Editing a nanobody against a Frankia SRPBCC family protein

The target is an SRPBCC family protein from Frankia: MGDVASSRRHVWVEAAAERVWALVGDPGAIAAWFPSIVACEMSGSTRTCTLRSGEVVAEEIITVDDALMRLQYRIVRGIDVESHLGTVDVIPDGNHRCLVLYATDVRPDDLAGPLGTSVERALDLLAERFEQPSTRPD

The starting nanobody, numbered sequentially along its chain, is: QVQLVESGGGLVQPGGSLRLSCAASRSLDSDTMMGWYRQAPGKERESVASHGGSGSKYYADSVKGRFTISRDNAKNTVYLQMNSLKPEDTAVYYCTTFDFADFERSWGQGTQVTVSS

Computed backbone of the complex, before any changes:
């Protein structure tokens, strides 16, 4: 059995799960909340992201499940991975808060830490987006 | 910004060997991959091999078993040993780094590898 390399980060978001899912559950909207991505195009299930550096990362969307509030994707080009699965879950906690989990399963295994750090930054900014009236969409 | 300087390219006959070197202008941590892409005329740039800072390695299927990547962190240098070279390996080889902390990539200027009799 090969080593499973996994990271998981989380953040509490002071907003109803449905509001958060409307953003994170739309694959084409990732540039609105993931800080290193400046543009994103969808073609079928392929998501093509332009990074701040100008580099392009291609991804395949695997799951968008509105009932579970789960999105899953794989990196397929632009970052050298043998295998990759990103999973975002939004879990309701009442009507005014939710938990966002973002897991990365990756080979080679030493990428799990660095990818987790990048995800943690994105989650922190996601939570900030929903915490202030001046940053909240009305 | 990291500057990357490649060396070791050249003309070689099929079946021959070359070793590419790429030196980074400063020390790179384990959150930074170093590696090689290549681009043949009229084709898209493609990944060849990458080395994570902690020792893990990636190879494109077309080069597995023939190419070996290694990294000397003390010298901020990545090497690509290319054995059993074929004409289809002819390309400009670009050294590259990818920094997972800020999702930034840097490129060298490239070194030509030509495999021809």
């Amino acid at each position: 059995m090969g080593d499973v390399a996994s990271s998981r980060r989380h953040v509490w978001v002071e907003a109803a799960a449905e509001r958060v899912w409307a953003l994170v559950g739309d694959p084409g909207a990732i540039a609105a909340w993931f800080p290193s991505i400046v543009a994103c195009e969808m073609s079928g299930s392929t998501r093509t992201c332009t990074l701040r550096s100008g580099e392009v990362v291609a991804e395949e969307i695997i799951t968008v499940d509105d009932a579970l509030m789960r999105l899953q994707y794989r990196i397929v080009r632009g970052i050298d991975v043998e295998s990759h699965l990103g999973t975002v879950d939004v879990i309701p906690d009442g009507n005014h808060r939710c938990l966002v989990l973002y897991a990365t399963d990756v080979r080679p295994d030493d990428l799990a830490g660095p990818l987790g750090t990048s995800v943690e930054r994105a989650l922190d900014l996601l939570a900030e987006r929903f915490e202030q009236p001046s940053t909240r969409p009305d | 910004q990291v500057q990357l300087v490649e060396s070791g390219g050249g003309l070689v006959q099929p079946g021959g060997s070359l070793r590419l070197s790429c030196a980074a202008s400063r020390s790179l941590d384990s959150d930074t991959m170093m590696g090689w892409y290549r681009q043949a005329p009229g084709k898209e740039r493609e990944s060849v091999a990458s080395h994570g800072g902690s020792g893990s390695k990636y190879y494109a299927d077309s080069v597995k078993g023939r190419f070996t990547i290694s990294r000397d962190n003390a010298k901020n240098t990545v090497y690509l040993q290319m054995n059993s070279l074929k004409p289809e390996d002819t390309a400009v080889y670009y050294c590259t780094t990818f920094d997972f902390a800020d999702f930034e990539r840097s490129w060298g200027q490239g070194t030509q590898v030509t495999v021809s009799s």

All structures and outcomes here are computed predictions, and none has been checked by experiment.

1. The first candidate puts leucine in place of Gly53 in CDR2, and it ranks lower than the starting design. The glycine has no lasting contact with the target, and the variant cannot be placed reliably, so contacts do not explain the loss. The loop may need glycine's small size or flexibility. The starting design remains the current lead.

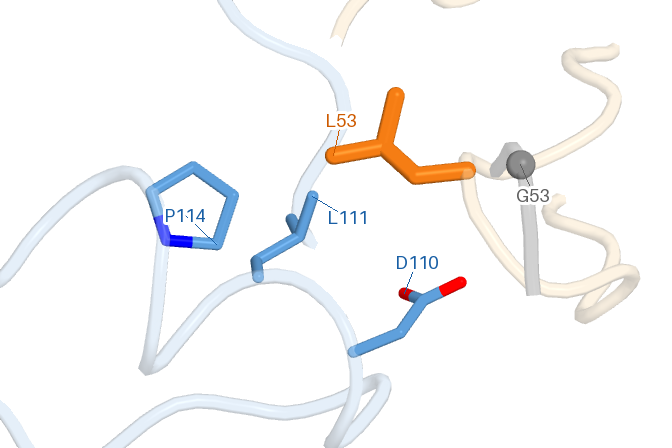
Leucine (orange) in place of Gly53 (gray), with target residues Asp110, Leu111 and Pro114 in blue. In every panel, a dashed line is a polar contact in that particular model; the text counts only contacts that most of the models share.

2. Leucine in place of Tyr58, also in CDR2, brings a large predicted gain. Tyrosine lies against the target's Asp80, Val81 and Glu82, while leucine meets Asp80, Val81 and Pro108. A compact, branched side chain probably fits the nonpolar valine and proline better. The binder's Met33 and Tyr37 also gain contact with target Asp80, although its Ser50 and Phe100 lose hydrogen bonds. The edit is carried forward.

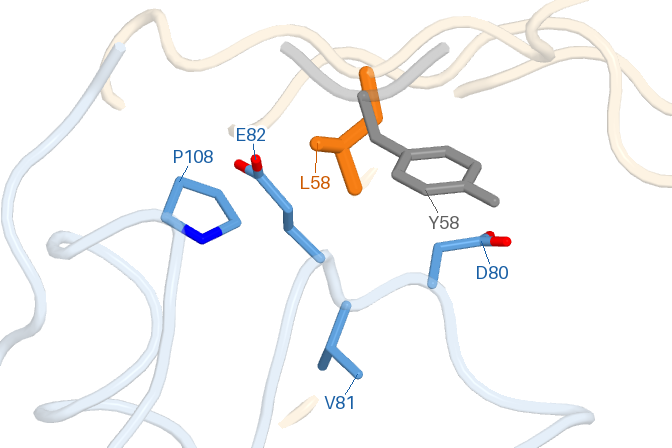
Leucine in place of Tyr58, with target Asp80, Val81, Glu82 and Pro108.

3. With valine in place of Ala101 in CDR3, the candidate is a better predicted binder and becomes the current lead. Alanine touches only target Thr117. Valine also reaches target Pro114, and its backbone hydrogen-bonds to Ser118 on the same helix. Next door, the binder's Asp102 gains a salt bridge with target Arg121. The added nonpolar bulk may help seat the loop along this helix.

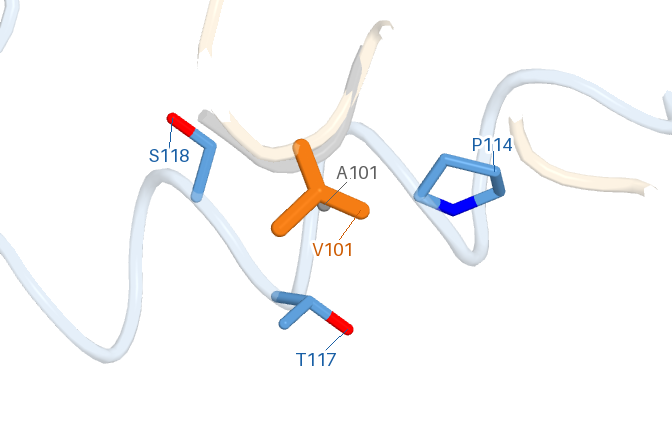
Valine in place of Ala101, with target Pro114, Thr117 and Ser118.

4. Asparagine in place of Ser54 in CDR2 leaves predicted binding about the same. Both polar side chains rest against target Asp110, and the longer amide finds no new partner. The current lead keeps its serine.

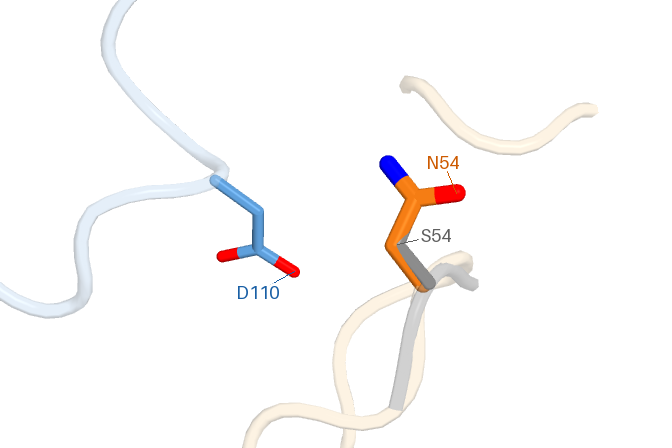
Asparagine in place of Ser54, with target Asp110.

5. Asparagine in place of Gly55 in CDR2 gives a predicted loss and is dropped. The glycine only grazes target Asp110. Asparagine makes no consistent contact, and the binder's neighboring Ser54 loses its own contact with that aspartate. As at position 53, a side chain may disturb a loop shape that glycine allows.

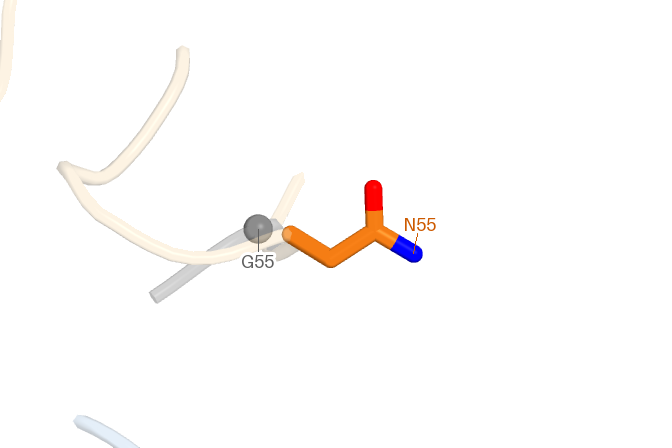
Asparagine in place of Gly55, with no target residue near enough to draw.

6. This candidate carries phenylalanine in place of Leu58 and ranks far lower. In the current lead, leucine spans the target's Asp80, Val81, Glu82 and Pro108, whereas phenylalanine keeps only Asp80. Since tyrosine also does much worse than leucine here, the likely problem is the large, flat ring they share. Leucine stays.

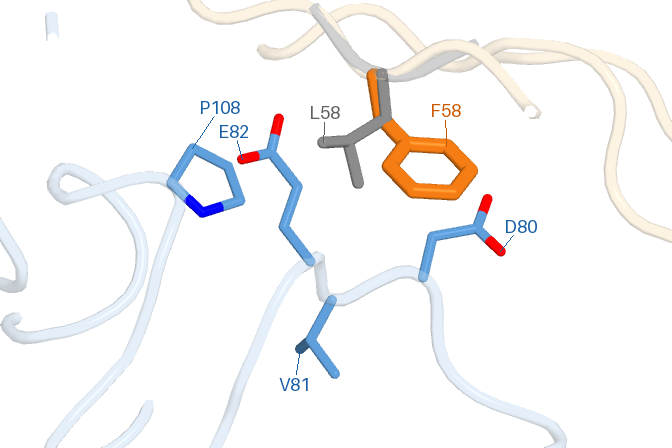
Phenylalanine in place of Leu58, with target Asp80, Val81, Glu82 and Pro108.

7. With valine in place of Phe103 in CDR3, predicted binding is weaker. Valine still meets the target's Ser36 and Leu51 but loses the ring's contacts with Ile79 and Leu115. The backbone hydrogen bond from the binder's Val101 to target Ser118 also disappears. Valine seems too short for this largely hydrophobic patch, and the edit is set aside.

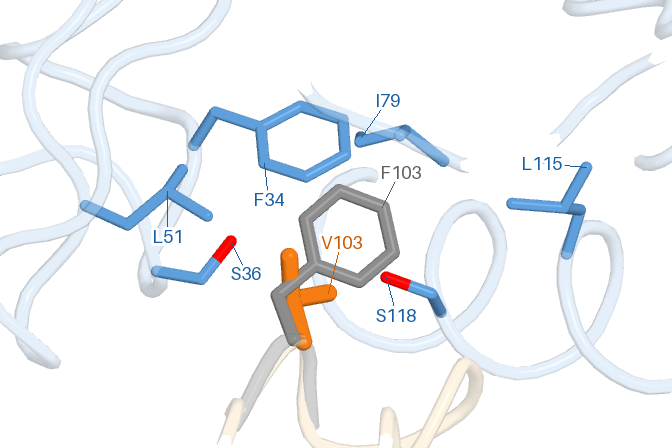
Valine in place of Phe103, with target residues including Ser36, Leu51, Ile79 and Leu115.

8. Tyrosine in place of Arg105 in CDR3 ranks higher and joins the current lead. Arginine forms salt bridges with the target's Glu55 and Asp80 and a hydrogen bond to the backbone of Gly78. Tyrosine gives up the salt bridges but keeps that hydrogen bond, lies against target Glu55 and Gly78, and bonds through its own backbone to target Ser53. The binder's Ser50 and Ser56 gain hydrogen bonds too, while its Tyr37 loses hold of target Asp80. Surface salt bridges compete with water, so a well-fitted ring may be worth more here.

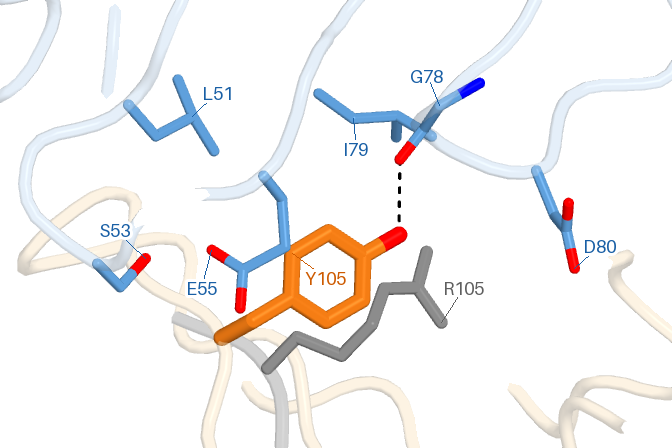
Tyrosine in place of Arg105, with target residues including Ser53, Glu55, Gly78 and Asp80.

9. Asparagine in place of Ser56 in CDR2 makes a poorer predicted binder. Serine touches target Pro108 and hydrogen-bonds to Asp110 through both side chain and backbone. Asparagine keeps most of this and adds a bond to target Asp109, but the backbone bond is lost, as is the contact between the binder's Tyr105 and target Gly78. The new bond apparently does not repay the altered fit, and serine is retained.

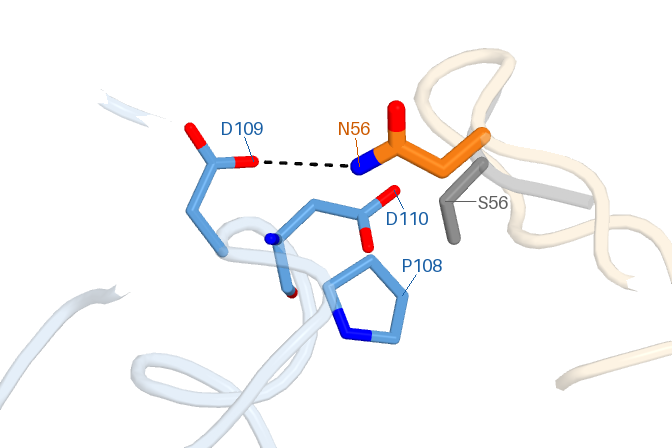
Asparagine in place of Ser56, with target Pro108, Asp109 and Asp110.

10. Three edits come together: tyrosine in place of Leu58, tyrosine in place of Phe100 in CDR3, and phenylalanine in place of Tyr105. The result is a predicted loss, and none is kept. Tyr58 loses leucine's contacts with target Val81 and Pro108. Phe105 touches target Leu51 and Glu55 but lacks the hydrogen bonds to Ser53 and Gly78. Tyr100 gains a hydrogen bond to the backbone of target Asp80 while losing Pro114 and Ser118. Earlier results make position 58 a suspect, but this candidate cannot separate the effects.

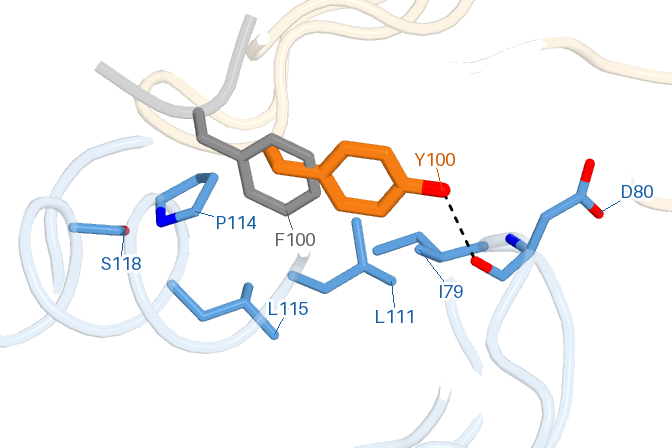
Tyrosine in place of Phe100, with target Ile79, Asp80, Leu111, Pro114, Leu115 and Ser118.

11. Alanine in place of Phe98 in CDR3 causes a large predicted loss. The ring rests against target Ile79 in the current lead, and without it no reliable binding arrangement emerges. That contact seems modest for such an effect, so the ring may also support the shape of CDR3. Phenylalanine stays.

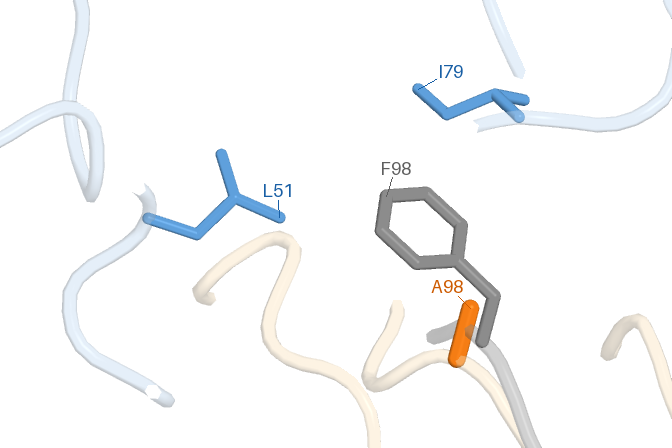
Alanine in place of Phe98, laid onto the earlier design's pose, with target Leu51 and Ile79.

12. The next candidate pairs serine in place of Met33 in CDR1 with leucine in place of Phe103. It ranks higher and becomes the current lead. Methionine only brushes target Asp80, and serine has no regular partner. Leucine keeps the ring's contact with target Phe34 and adds Ser36, but gives up Leu51, Ile79 and Ser118. The binder's Val101 regains contacts with target Pro114, Thr117 and Ser118, while hydrogen bonds elsewhere are lost. CDR3 may sit better against the helix, but neither edit can be credited alone.

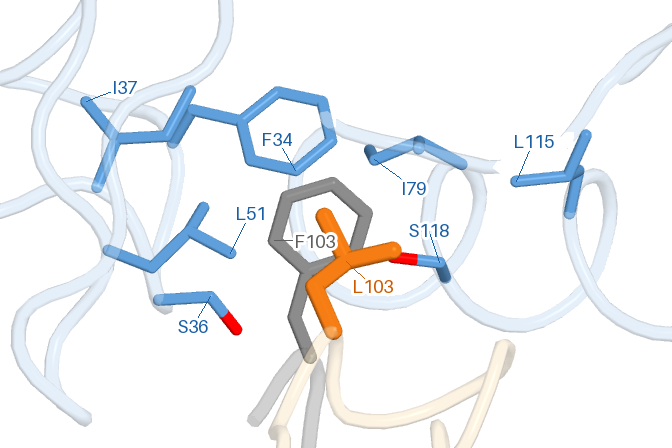
Leucine in place of Phe103, with target residues including Phe34, Ser36, Leu51 and Ile79.

13. Serine in place of Asp29 and serine in place of Asp31, both in CDR1, accompany tyrosine in place of Phe100. Predicted binding is stronger, and all three are carried forward. Position 29 makes no persistent contact either way, and position 31 still touches target Pro114. Tyr100 loses that proline but keeps the target's Ile79, Leu111 and Leu115, and adds a hydrogen bond to the backbone of Asp80. That bond may help, as may shedding negative charge when facing an acidic site, but the contributions are not isolated.

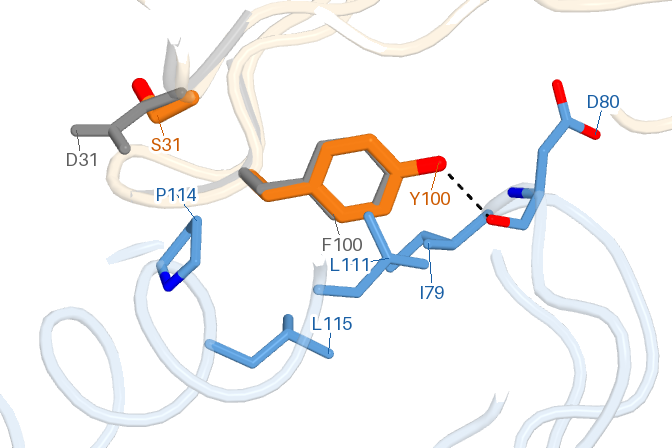
Tyrosine in place of Phe100 and serine in place of Asp31, with target Ile79, Asp80, Leu111, Pro114 and Leu115.

14. With aspartate in place of Leu58, predicted binding is far weaker. Leucine's contacts with target Asp80, Val81, Glu82 and Pro108 all vanish, and the binder's Ser47 loses its hydrogen bond to that Asp80. The new carboxylate is probably repelled by the target's acids and covers the nonpolar patch poorly. The current lead is unchanged.

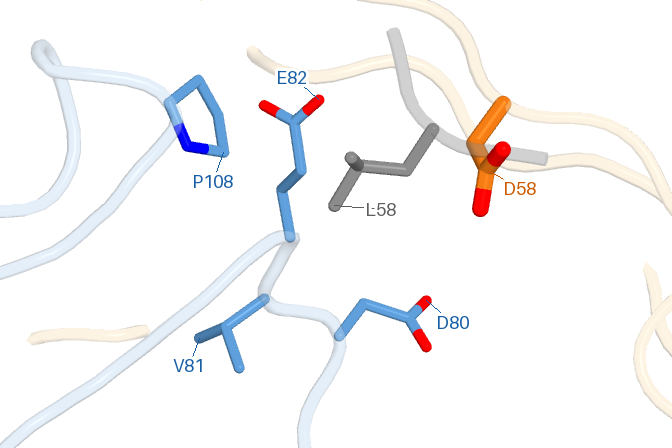
Aspartate in place of Leu58, with target Asp80, Val81, Glu82 and Pro108.

15. Asparagine in place of Tyr100 yields a far poorer predicted binder and is discarded. Tyrosine lies among the target's Ile79, Leu111 and Leu115 and bonds to the backbone of Asp80, whereas the variant has no dependable modelled position on the target. A short polar side chain presumably cannot fill this hydrophobic space as either aromatic ring does.

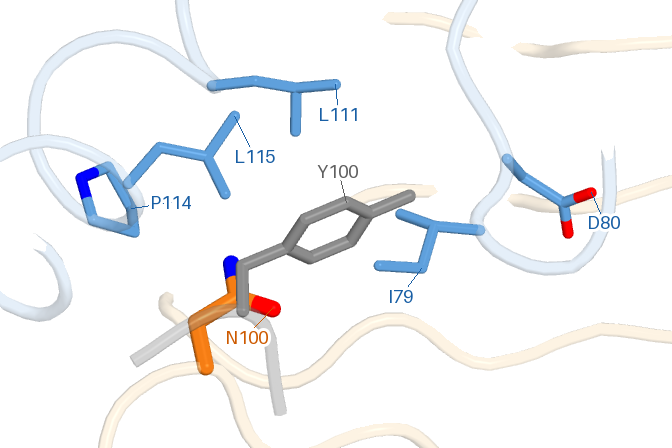
Asparagine in place of Tyr100, laid onto the earlier design's pose, with target Ile79, Asp80, Leu111, Pro114 and Leu115.

The best design overall is candidate 13, which ranks far higher than the start: QVQLVESGGGLVQPGGSLRLSCAASRSLSSSTSMGWYRQAPGKERESVASHGGSGSKLYADSVKGRFTISRDNAKNTVYLQMNSLKPEDTAVYYCTTFDYVDLEYSWGQGTQVTVSS

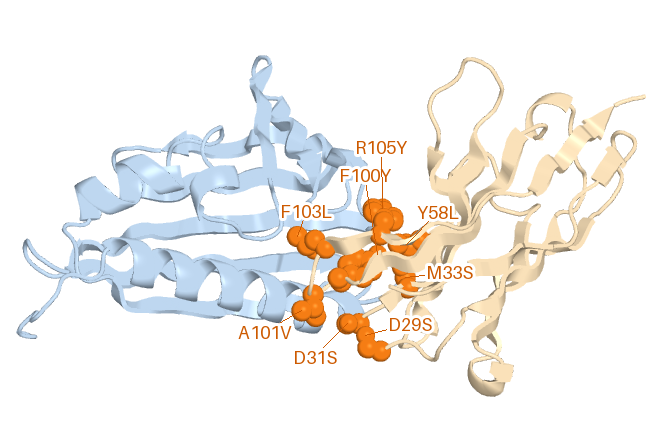
The final complex, with the target pale blue, the binder pale orange and side chains that differ from the start as orange spheres.

Against this target, the predictions favor aromatic rings at binder positions 98 and 100, both meeting target Ile79 and the latter also reaching Leu111 and Leu115. They favor leucine at 58, over target Val81 and Pro108, valine at 101, along the helix, and tyrosine at 105, beside target Glu55 and Gly78. Polar contacts surround these: the binder's Ser47, Ser56, Asp102 and Trp107 pair with the target's Asp80, Asp110, Arg121 and Glu55, respectively. Leucine at 103, tyrosine over phenylalanine at 100, and serines at 29, 31 and 33 are supported only in combination.

The predictions disfavor an aromatic ring or aspartate at binder position 58, small replacements for the rings at 98 and 100, valine at 103, asparagine at 56, and added bulk at the CDR2 glycines 53 and 55.